The target is the YopX protein domain-containing protein from Ligilactobacillus ruminis.

Target sequence: MTKWRIYLDDPLMIHDDRSGYDDEADFLYLYSNDQKDFENAAFIPFDEIKPVSGHTIECKGYVNAKRIGYVQEMEDE

Starting binder sequence: SNELSPGARPLKDEMYFNADRDTYDFEVEDDDGAIVIIRVSARLFNALADYIVYIYVDDDGNLVLELEDDDGDIYRIHIDADGRIVRIN

Structure prediction before any mutation:
């Protein structure tokens, strides 16, 4: 399963109901085997959020592709 | 620009249009790893789509459409599994 880091052009305000914190998302992660999943989609699924002020959390959702600046393939860890 | 990978073919939309129901169907895993399919009226979604920036599931299991208007103000519409708006804040 390929891991992708999604960098955002504009900050997204997030509220993680599990943690109770409001923060800005620094970047998002998506696990997908197909790079095509995000190049022509209006809304991109994601599996994890890295908030600016904390550790990565599991927080699945969709982001509007217009907010995405850059997508980077991560090495498998 | 929404295209981020040189040479890659265009990606298909990850949201699934359900023509029989006139909905967009969202497949999202909950905290336990279970797949939740939440259906949103296509008419509602399309009317709001230019403002929707972020979509997630809240602690009550509702789909949340986070909207950002032209002034940068944030609004959240909460939609339950039956497609009903249950909260706006």
């Amino acid at each position: 399963m390929t891991k992708w880091r999604i960098y955002l052009d504009d900050p997204l305000m997030i509220h993680d109901d599990r943690s109770g914190y409001d923060d800005e998302a620094d970047f998002l992660y998506l696990y997908s085997n197909d790079q095509k999943d995000f190049e022509n989609a209006a809304f991109i699924p994601f599996d994890e959020i890295k908030p600016v002020s904390g550790h990565t959390i599991e927080c699945k959702g969709y982001v509007n592709a217009k907010r995405i600046g850059y997508v980077q393939e991560m090495e498998d860890e | 620009s929404n295209e981020l990978s040189p040479g890659a073919r265009p990606l298909k939309d990850e949201m699934y249009f359900n023509a029989d129901r006139d909905t967009y169907d969202f497949e999202v895993e909950d905290d336990d790893g279970a797949i939740v399919i939440i259906r949103v009226s296509a008419r509602l979604f399309n009317a709001l789509a230019d403002y929707i920036v972020y979509i997630y599931v809240d602690d009550d299991g509702n789909l949340v459409l986070e909207l950002e208007d032209d002034d940068g103000d944030i609004y959240r519409i909460h939609i339950d599994a039956d497609g009903r708006i249950v909260r706006i804040n």

All structures and changes in binding described here are a computational model's predictions, not measurements.

## Positions 11, 52 and 58

What does Leu11Phe/Ile52Phe/Asp58Gln do to the starting binder?

Predicted affinity decreases sharply. Beforehand, binder Leu11 rests on target Asp37, Ile52 touches target Phe43 and hydrogen bonds through its backbone to target Asn64, and Asp58 sits near the like charge of target Asp17. The variant cannot be placed reliably on the target, so its contacts cannot show which edit is responsible. The start remains the parent sequence, on which new edits are made.

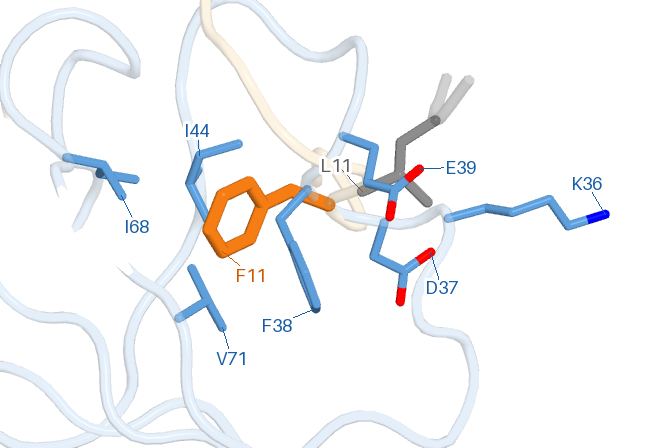
Leu11Phe is overlaid on the earlier pose, with the old side chain gray, the new one orange and target residues, including Lys36, Asp37 and Phe38, blue. Here and below, any dashes link polar atoms that lie close in one sampled model; the text follows the consensus of the predictions, so the two can differ.

## Position 11

How does Leu11Asn fare?

It is predicted to be harmless but brings no gain, and is not kept. This position in the binder's first strand loses its contact with target Asp37 and the pose shifts, which suggests that the leucine contributes little.

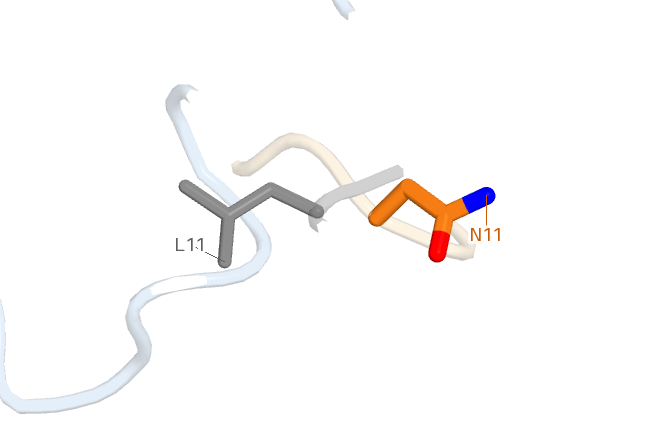
Leu11Asn is shown with the old binder laid onto the new pose and no target residue near enough to draw.

## Valine at position 10

Does Pro10Val, in a binder loop, make a difference?

Predicted affinity stays about the same. Proline has no lasting target contact, whereas valine meets target Lys60, and the shifted pose brings binder Leu11 against target Gly61 and Tyr62. The added packing yields no evident benefit, so proline stays.

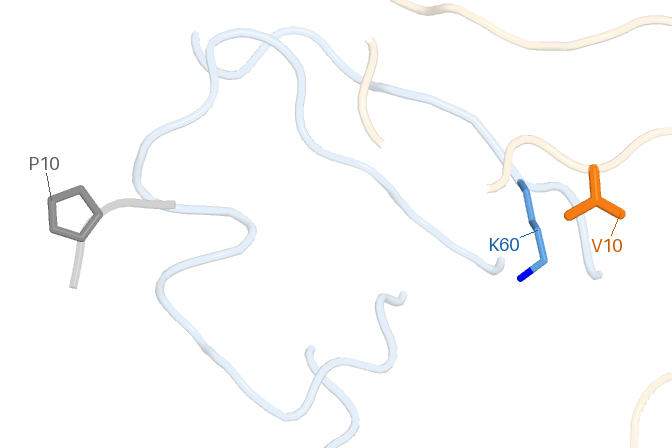
Pro10Val is shown beside target Lys60, with the old binder laid onto the new pose.

## Tyrosine at position 10

What about an aromatic ring there, with Pro10Tyr?

By the model, this variant is about as likely to bind as the parent sequence, which is retained. The pose moves again, but the tyrosine only grazes target Lys60. It appears to find no pocket for its ring.

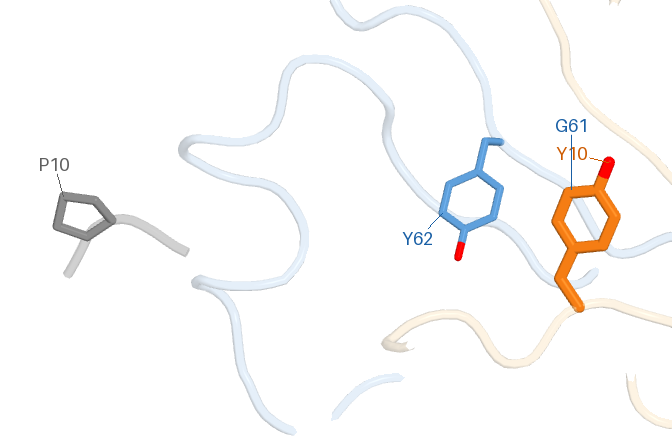
Pro10Tyr is shown with target Gly61 and Tyr62, the old binder overlaid on the new pose.

## Threonine at position 53

What follows from Val53Thr, in the binder's fourth strand?

Predicted affinity increases, and the edit joins the parent sequence. Valine lies against target Leu12 and Arg67 and pairs its backbone with that of target Asn64. Threonine keeps the pairing and the Arg67 contact but leaves Leu12. As the pose shifts, the backbone of binder Ala49 hydrogen bonds to target Asn64, while binder Tyr54 trades target Ile14 for Val63 and bonds to the backbone of target Met13.

Threonine has valine's branched, strand-friendly shape with a hydroxyl replacing one methyl, which may better suit these polar neighbors.

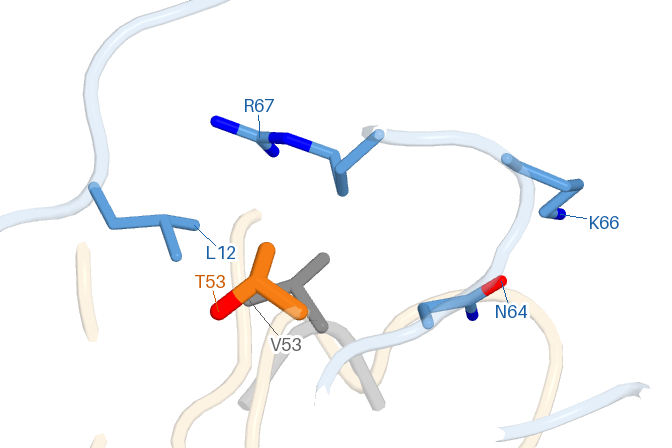
Val53Thr is shown among target Leu12, Asn64, Lys66 and Arg67.

## Positions 14, 54 and 56

How does the binder respond to Glu14Ile/Tyr54Met/Tyr56Phe?

The combination is predicted to be harmful and is dropped. In a shifted pose, binder Ile14 gains packing and a backbone hydrogen bond with target Tyr62. Met54 retains target Leu12 and Phe46 but loses Val63 and the bond to the Met13 backbone. Binder Phe56, like the tyrosine, only skims target Cys59, Lys60 and Gly61. These mixed changes single out no one edit.

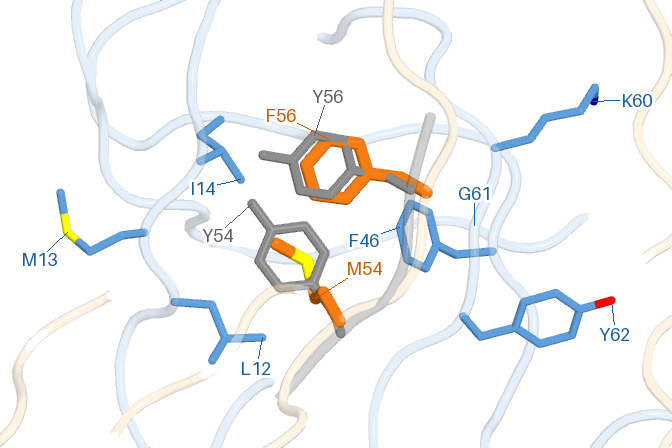
Tyr54Met and Tyr56Phe are shown with target residues including Leu12, Met13, Phe46 and Lys60.

## Positions 10 and 14

What is the effect of Pro10Gly/Glu14Arg?

The variant is less likely to bind, by the model, and is set aside. Both original residues only brush target Tyr62. Glycine makes no stable contact, while arginine forms a salt bridge with target Asp47, lies against Pro45 and Tyr62, and adds a backbone hydrogen bond to the latter. The pose shifts, and binder Tyr54 regains target Ile14 but loses its bond to Met13. That rearrangement, or a more flexible glycine loop, may outweigh the new contacts.

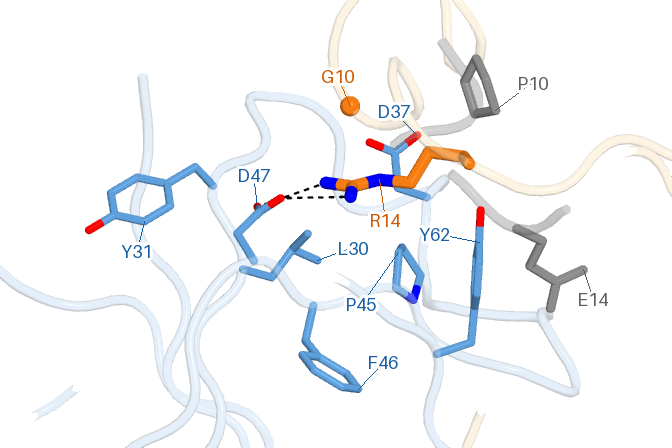
Glu14Arg and Pro10Gly are shown with target residues including Pro45, Asp47 and Tyr62, the old binder laid onto the new pose.

## Positions 13 and 66

Where does Asp13Leu/Glu66Gln lead?

The pair is predicted to be helpful, and both edits are carried forward. In the binder's first strand, Asp13 hardly reaches target Tyr62, whereas leucine settles against Lys60, Gly61 and Tyr62. In its fifth strand, Gln66 turns a marginal contact with target Met13 into a hydrogen bond to that backbone.

The pose adjusts: binder Ala49 meets target Phe43, Thr53 leaves target Arg67, Tyr54 exchanges target Leu12 and Met13 for Ile14, and Arg9 nears the like charge of target Arg18. Leucine plausibly suits an aromatic ring and lysine's hydrocarbon stem, and glutamine can donate a hydrogen bond where glutamate cannot, but their contributions are not separated.

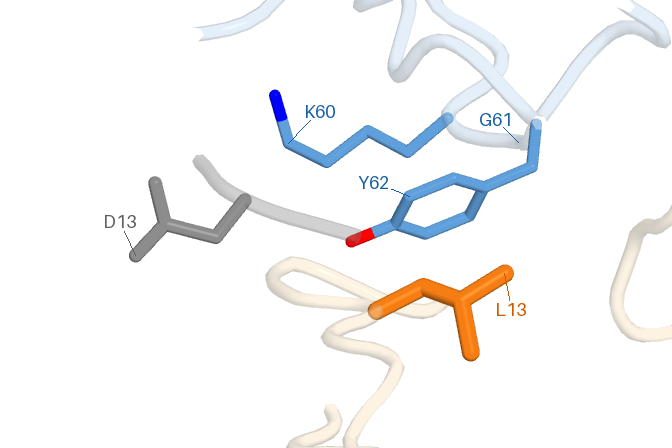
Asp13Leu is shown against target Lys60, Gly61 and Tyr62, with the old binder overlaid on the new pose.

## Position 51

Does removing a hydroxyl with Tyr51Phe matter?

Predicted affinity is essentially unchanged, and tyrosine stays. Neither residue at this position in the binder's helix holds a contact with the target, so the hydroxyl probably has no interface role.

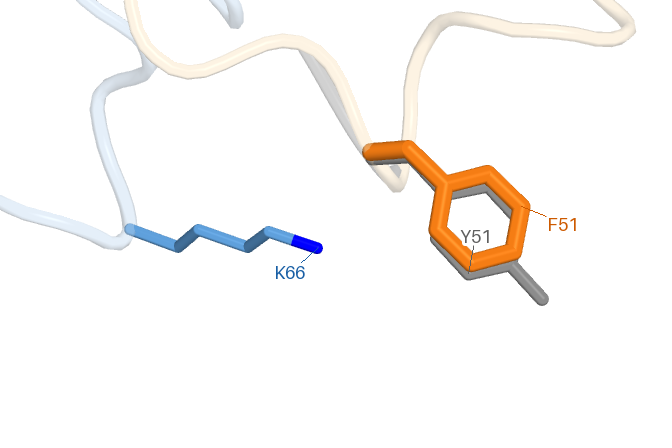
Tyr51Phe is shown with target Lys66.

## Position 59

What happens with Asp59Leu, in the loop after the binder's fourth strand?

The edit is predicted to be harmless, without improving on the parent sequence. Leucine keeps the packing and backbone hydrogen bond with target Asp17, removes a negative charge beside it, and reaches target Arg18. These favorable-looking contacts do not explain the lack of gain.

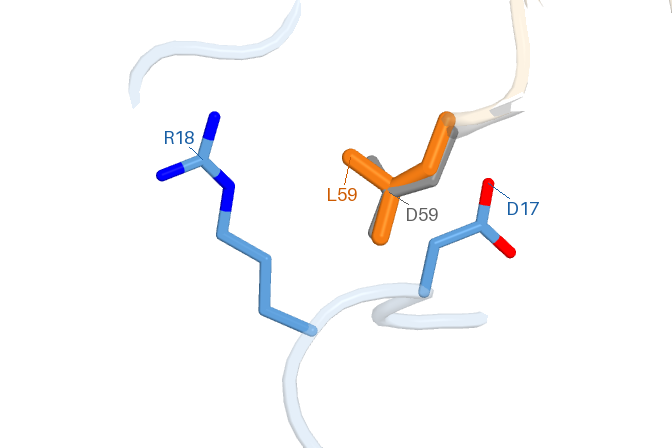
Asp59Leu is shown beside target Asp17 and Arg18.

## Positions 9, 53 and 55

How does Arg9Glu/Thr53Tyr/Ile55Glu compare with the parent sequence?

It is far less likely to bind, by the model, and is discarded. Binder Glu9 removes the like-charge contact with target Arg18 but scarcely touches it or target Glu58. Tyr53 keeps the backbone pairing with target Asn64 and adds packing against Leu12 and Arg67. Binder Glu55 retains isoleucine's contacts with target Phe43 and Tyr62, including the backbone pairing. Burying a charge against those rings is probably costly, as may be the bulk at binder position 53.

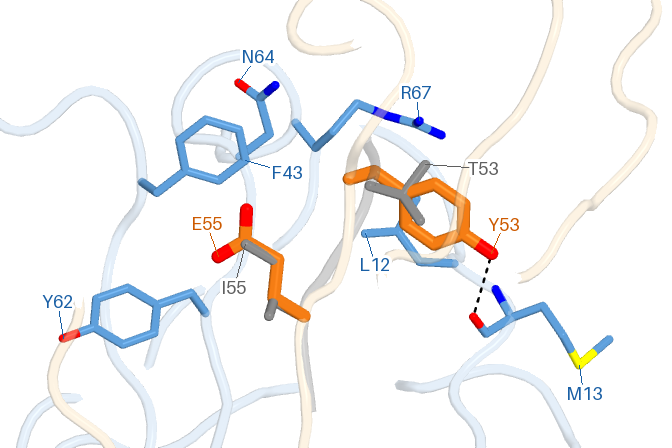
Thr53Tyr and Ile55Glu are shown with target residues including Phe43, Tyr62, Asn64 and Arg67.

## Positions 54, 56 and 68

What comes of Tyr54Trp/Tyr56Asn/Glu68Trp?

Predicted affinity decreases, so none of the edits is kept. Binder Trp54 still contacts target Ile14 and Phe46, but merely leans on His15, whose backbone the tyrosine hydrogen bonds to. Binder position 56 remains loosely engaged, and Trp68 replaces a salt bridge to target Arg67 with packing. Trading polar partnerships for bulk may account for the decline, despite a new backbone hydrogen bond from binder Ala8 to target Arg18.

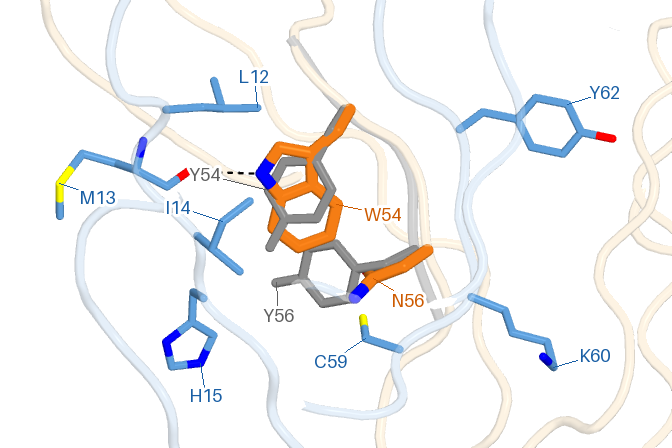
Tyr54Trp and Tyr56Asn are shown with target residues including Ile14, His15, Cys59 and Lys60.

## Positions 21 and 54

Does Arg21Glu/Tyr54Met change the prediction?

Predicted affinity holds roughly level, and the parent sequence stands. Binder loop position 21 has no regular target partner with either charge. Met54 loses the hydrogen bond to the backbone of target His15, but keeps Ile14 and Phe46 and adds Leu12. A flexible hydrophobic side chain seems an adequate substitute on this nonpolar patch.

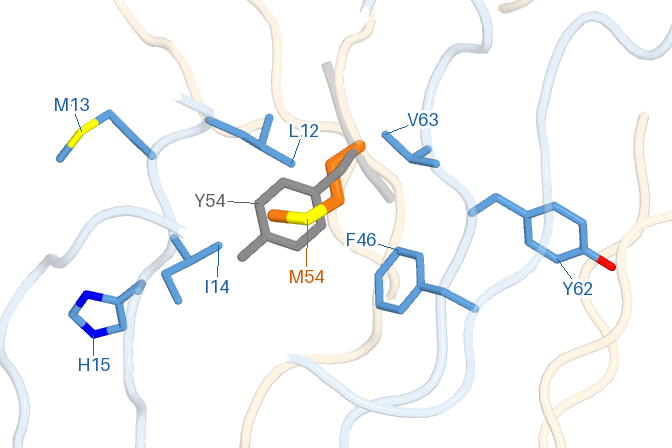
Tyr54Met is shown with target residues including Leu12, Ile14, His15 and Phe46.

## Position 76

What does Arg76Val do in the binder's sixth strand?

It is predicted to be harmful, and arginine is retained. Arginine lies along target His15 and forms a salt bridge with Asp22, while the short, neutral valine does neither. Binder Asp59 also stops packing against target Asp17. New contacts from the fourth strand to target Leu12 and Cys59 apparently cannot replace arginine's reach and charge.

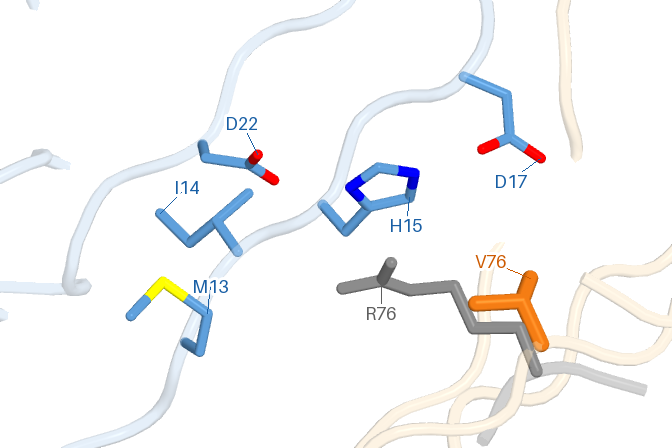
Arg76Val is shown with target residues including His15, Asp17 and Asp22.

## Positions 54 and 59

How does Tyr54Ala/Asp59Thr turn out?

The model finds it about equally likely to bind, and it is not adopted. Alanine gives up the tyrosine's packing against target Ile14 and Phe46 and its bond to the His15 backbone. However, binder Tyr56 takes over the Ile14 and His15 contacts. Thr59 removes the like charge near target Asp17, adds a hydrogen bond to it and touches target Arg18, which also bonds to the backbone of binder Gly7. These gains may offset the missing ring.

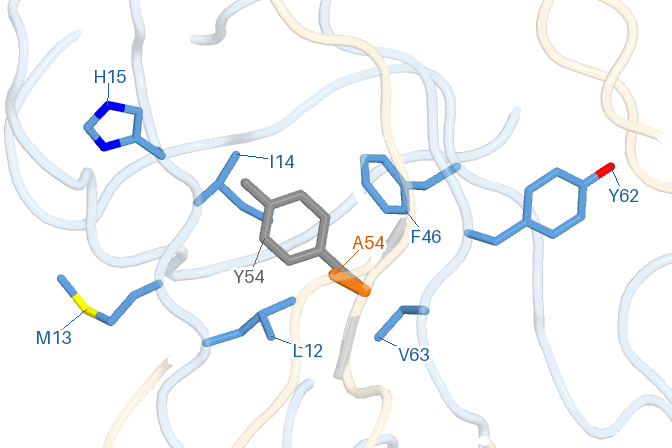
Tyr54Ala is shown with target residues including Ile14, His15, Phe46 and Val63.

## Positions 14, 50 and 58

What is the result of Glu14Ile/Asp50Pro/Asp58Leu?

Predicted affinity increases, and this variant becomes the parent sequence. Binder Leu58 rests against target Asp17, which the aspartate hardly reaches. Binder Ile14 and Pro50 remain peripheral, brushing target Tyr62 and Lys66 respectively. Elsewhere, binder Arg9 gains a salt bridge with target Glu58, Thr53 and Tyr54 regain target Arg67 and Leu12, and Asp59 disengages from target Asp17.

Shedding negative charge may help against this acidic target, and proline may stiffen the binder near the end of its helix, but no edit can be credited alone.

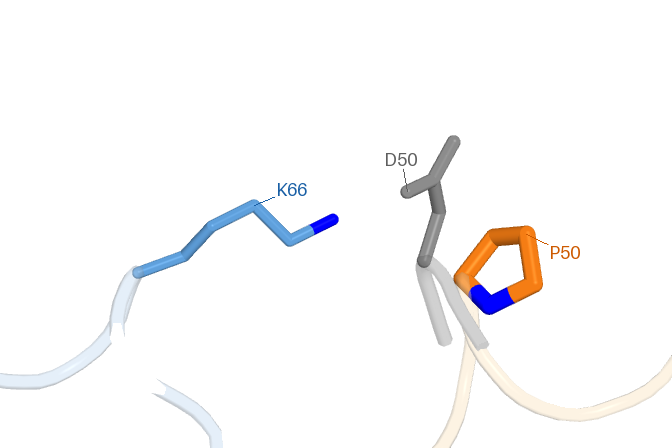
Asp50Pro is shown near target Lys66.

## Position 57

What does the longer side chain of Val57Met bring?

The variant is less likely to bind, by the model, so valine stays. Valine's backbone pairs with that of target Lys60, whereas methionine makes only glancing contact there. A branched side chain probably holds this part of the fourth strand in better shape for pairing, and a new contact between binder Ile74 and target Met13 does not compensate.

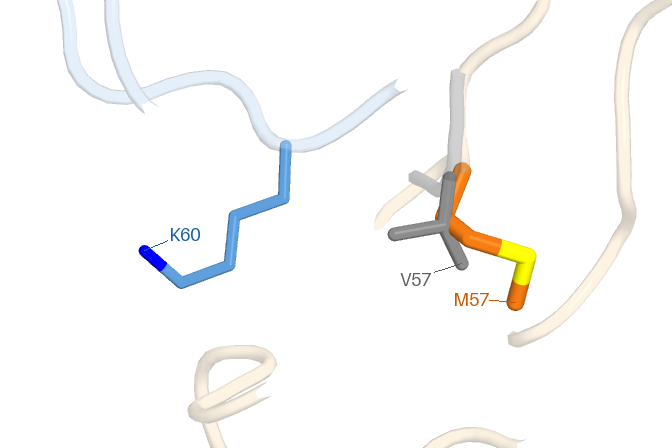
Val57Met is shown beside target Lys60.

## Positions 53, 68 and 76

What happens when Thr53Asp/Glu68Arg/Arg76Tyr rearranges the charges?

Predicted affinity decreases steeply, and the parent sequence is unchanged. Binder Asp53 gains a salt bridge with target Arg67, but Arg68 turns an existing bridge to that residue into a like-charge encounter. Tyr76 keeps contact with target His15 while losing the bridge to Asp22. The pose shifts, binder Tyr54 loses target Ile14 and His15, and Val57 unpairs from target Lys60. The broken salt bridges are plausible contributors, though Asp53 may share the blame.

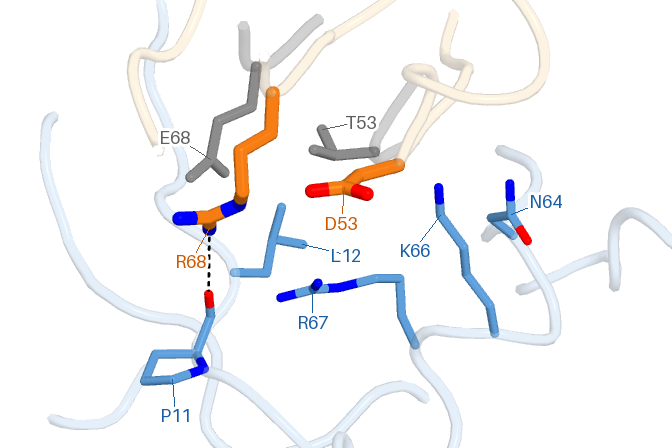
Thr53Asp and Glu68Arg are shown with target residues including Leu12, Asn64 and Arg67.

## Tyrosine at position 53

How does Thr53Tyr behave on its own?

It is predicted to be very harmful and is not kept. Tyrosine preserves threonine's backbone pairing with target Asn64 and contact with Arg67, and adds packing against Asn64 and Lys66. Yet binder Ala49 and Tyr54 lose their hydrogen bonds to target Asn64 and His15, and binder Leu13 leaves target Lys60. The ring seems too large to fit without disturbing the wider interface.

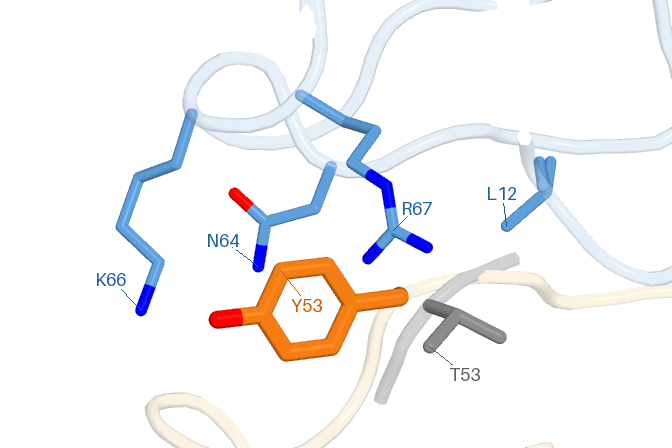
Thr53Tyr is shown among target Leu12, Asn64, Lys66 and Arg67.

## The resulting design

Which variant ranks highest overall?

It is Asp13Leu/Glu14Ile/Asp50Pro/Val53Thr/Asp58Leu/Glu66Gln, which has a confidently modelled interface and far higher predicted affinity than the start.

Its sequence: SNELSPGARPLKLIMYFNADRDTYDFEVEDDDGAIVIIRVSARLFNALAPYITYIYVLDDGNLVLQLEDDDGDIYRIHIDADGRIVRIN

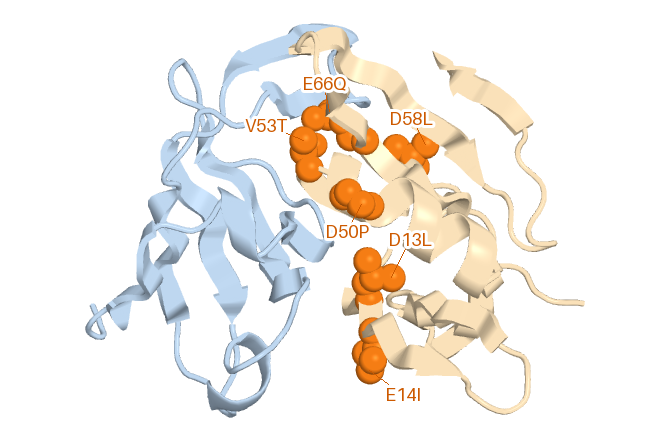
The whole complex is shown with the target pale blue, the binder pale orange and side chains that differ from the start as orange spheres.

## The target's preferences

What does this target want from a binder?

The predictions favor a strand whose backbone pairs with target Asn64, Tyr62 and Lys60, here through the branched binder residues Thr53, Ile55 and Val57. Small, neutral threonine is the best residue tried at position 53. Hydrophobic side chains surround this pairing: binder Met15, Phe45, Ala49, Ile52 and Ile55 cover target Phe43, while Leu13 lies along target Lys60 to Tyr62.

Polar partners complete the interface, with binder Arg76 bridging to target Asp22, Glu68 bridging to target Arg67 and Gln66 bonding to the backbone of target Met13. Of these, only Arg76 is tested alone, and support for leucine at binder positions 13 and 58 also comes from combined edits. Binder Tyr54 covers target Leu12, Ile14 and Phe46, although methionine or alanine is tolerated there in some combinations. Single edits at binder positions 10, 11, 51 and 59 change little.

The predictions argue against a bulky ring at binder position 53, methionine at 57 and a short, neutral residue at 76. Less directly, they also disfavor a charge at 55 and a positive residue at 68. Preserving the backbone pairing and its neighboring hydrogen bonds appears to matter more than adding contacts.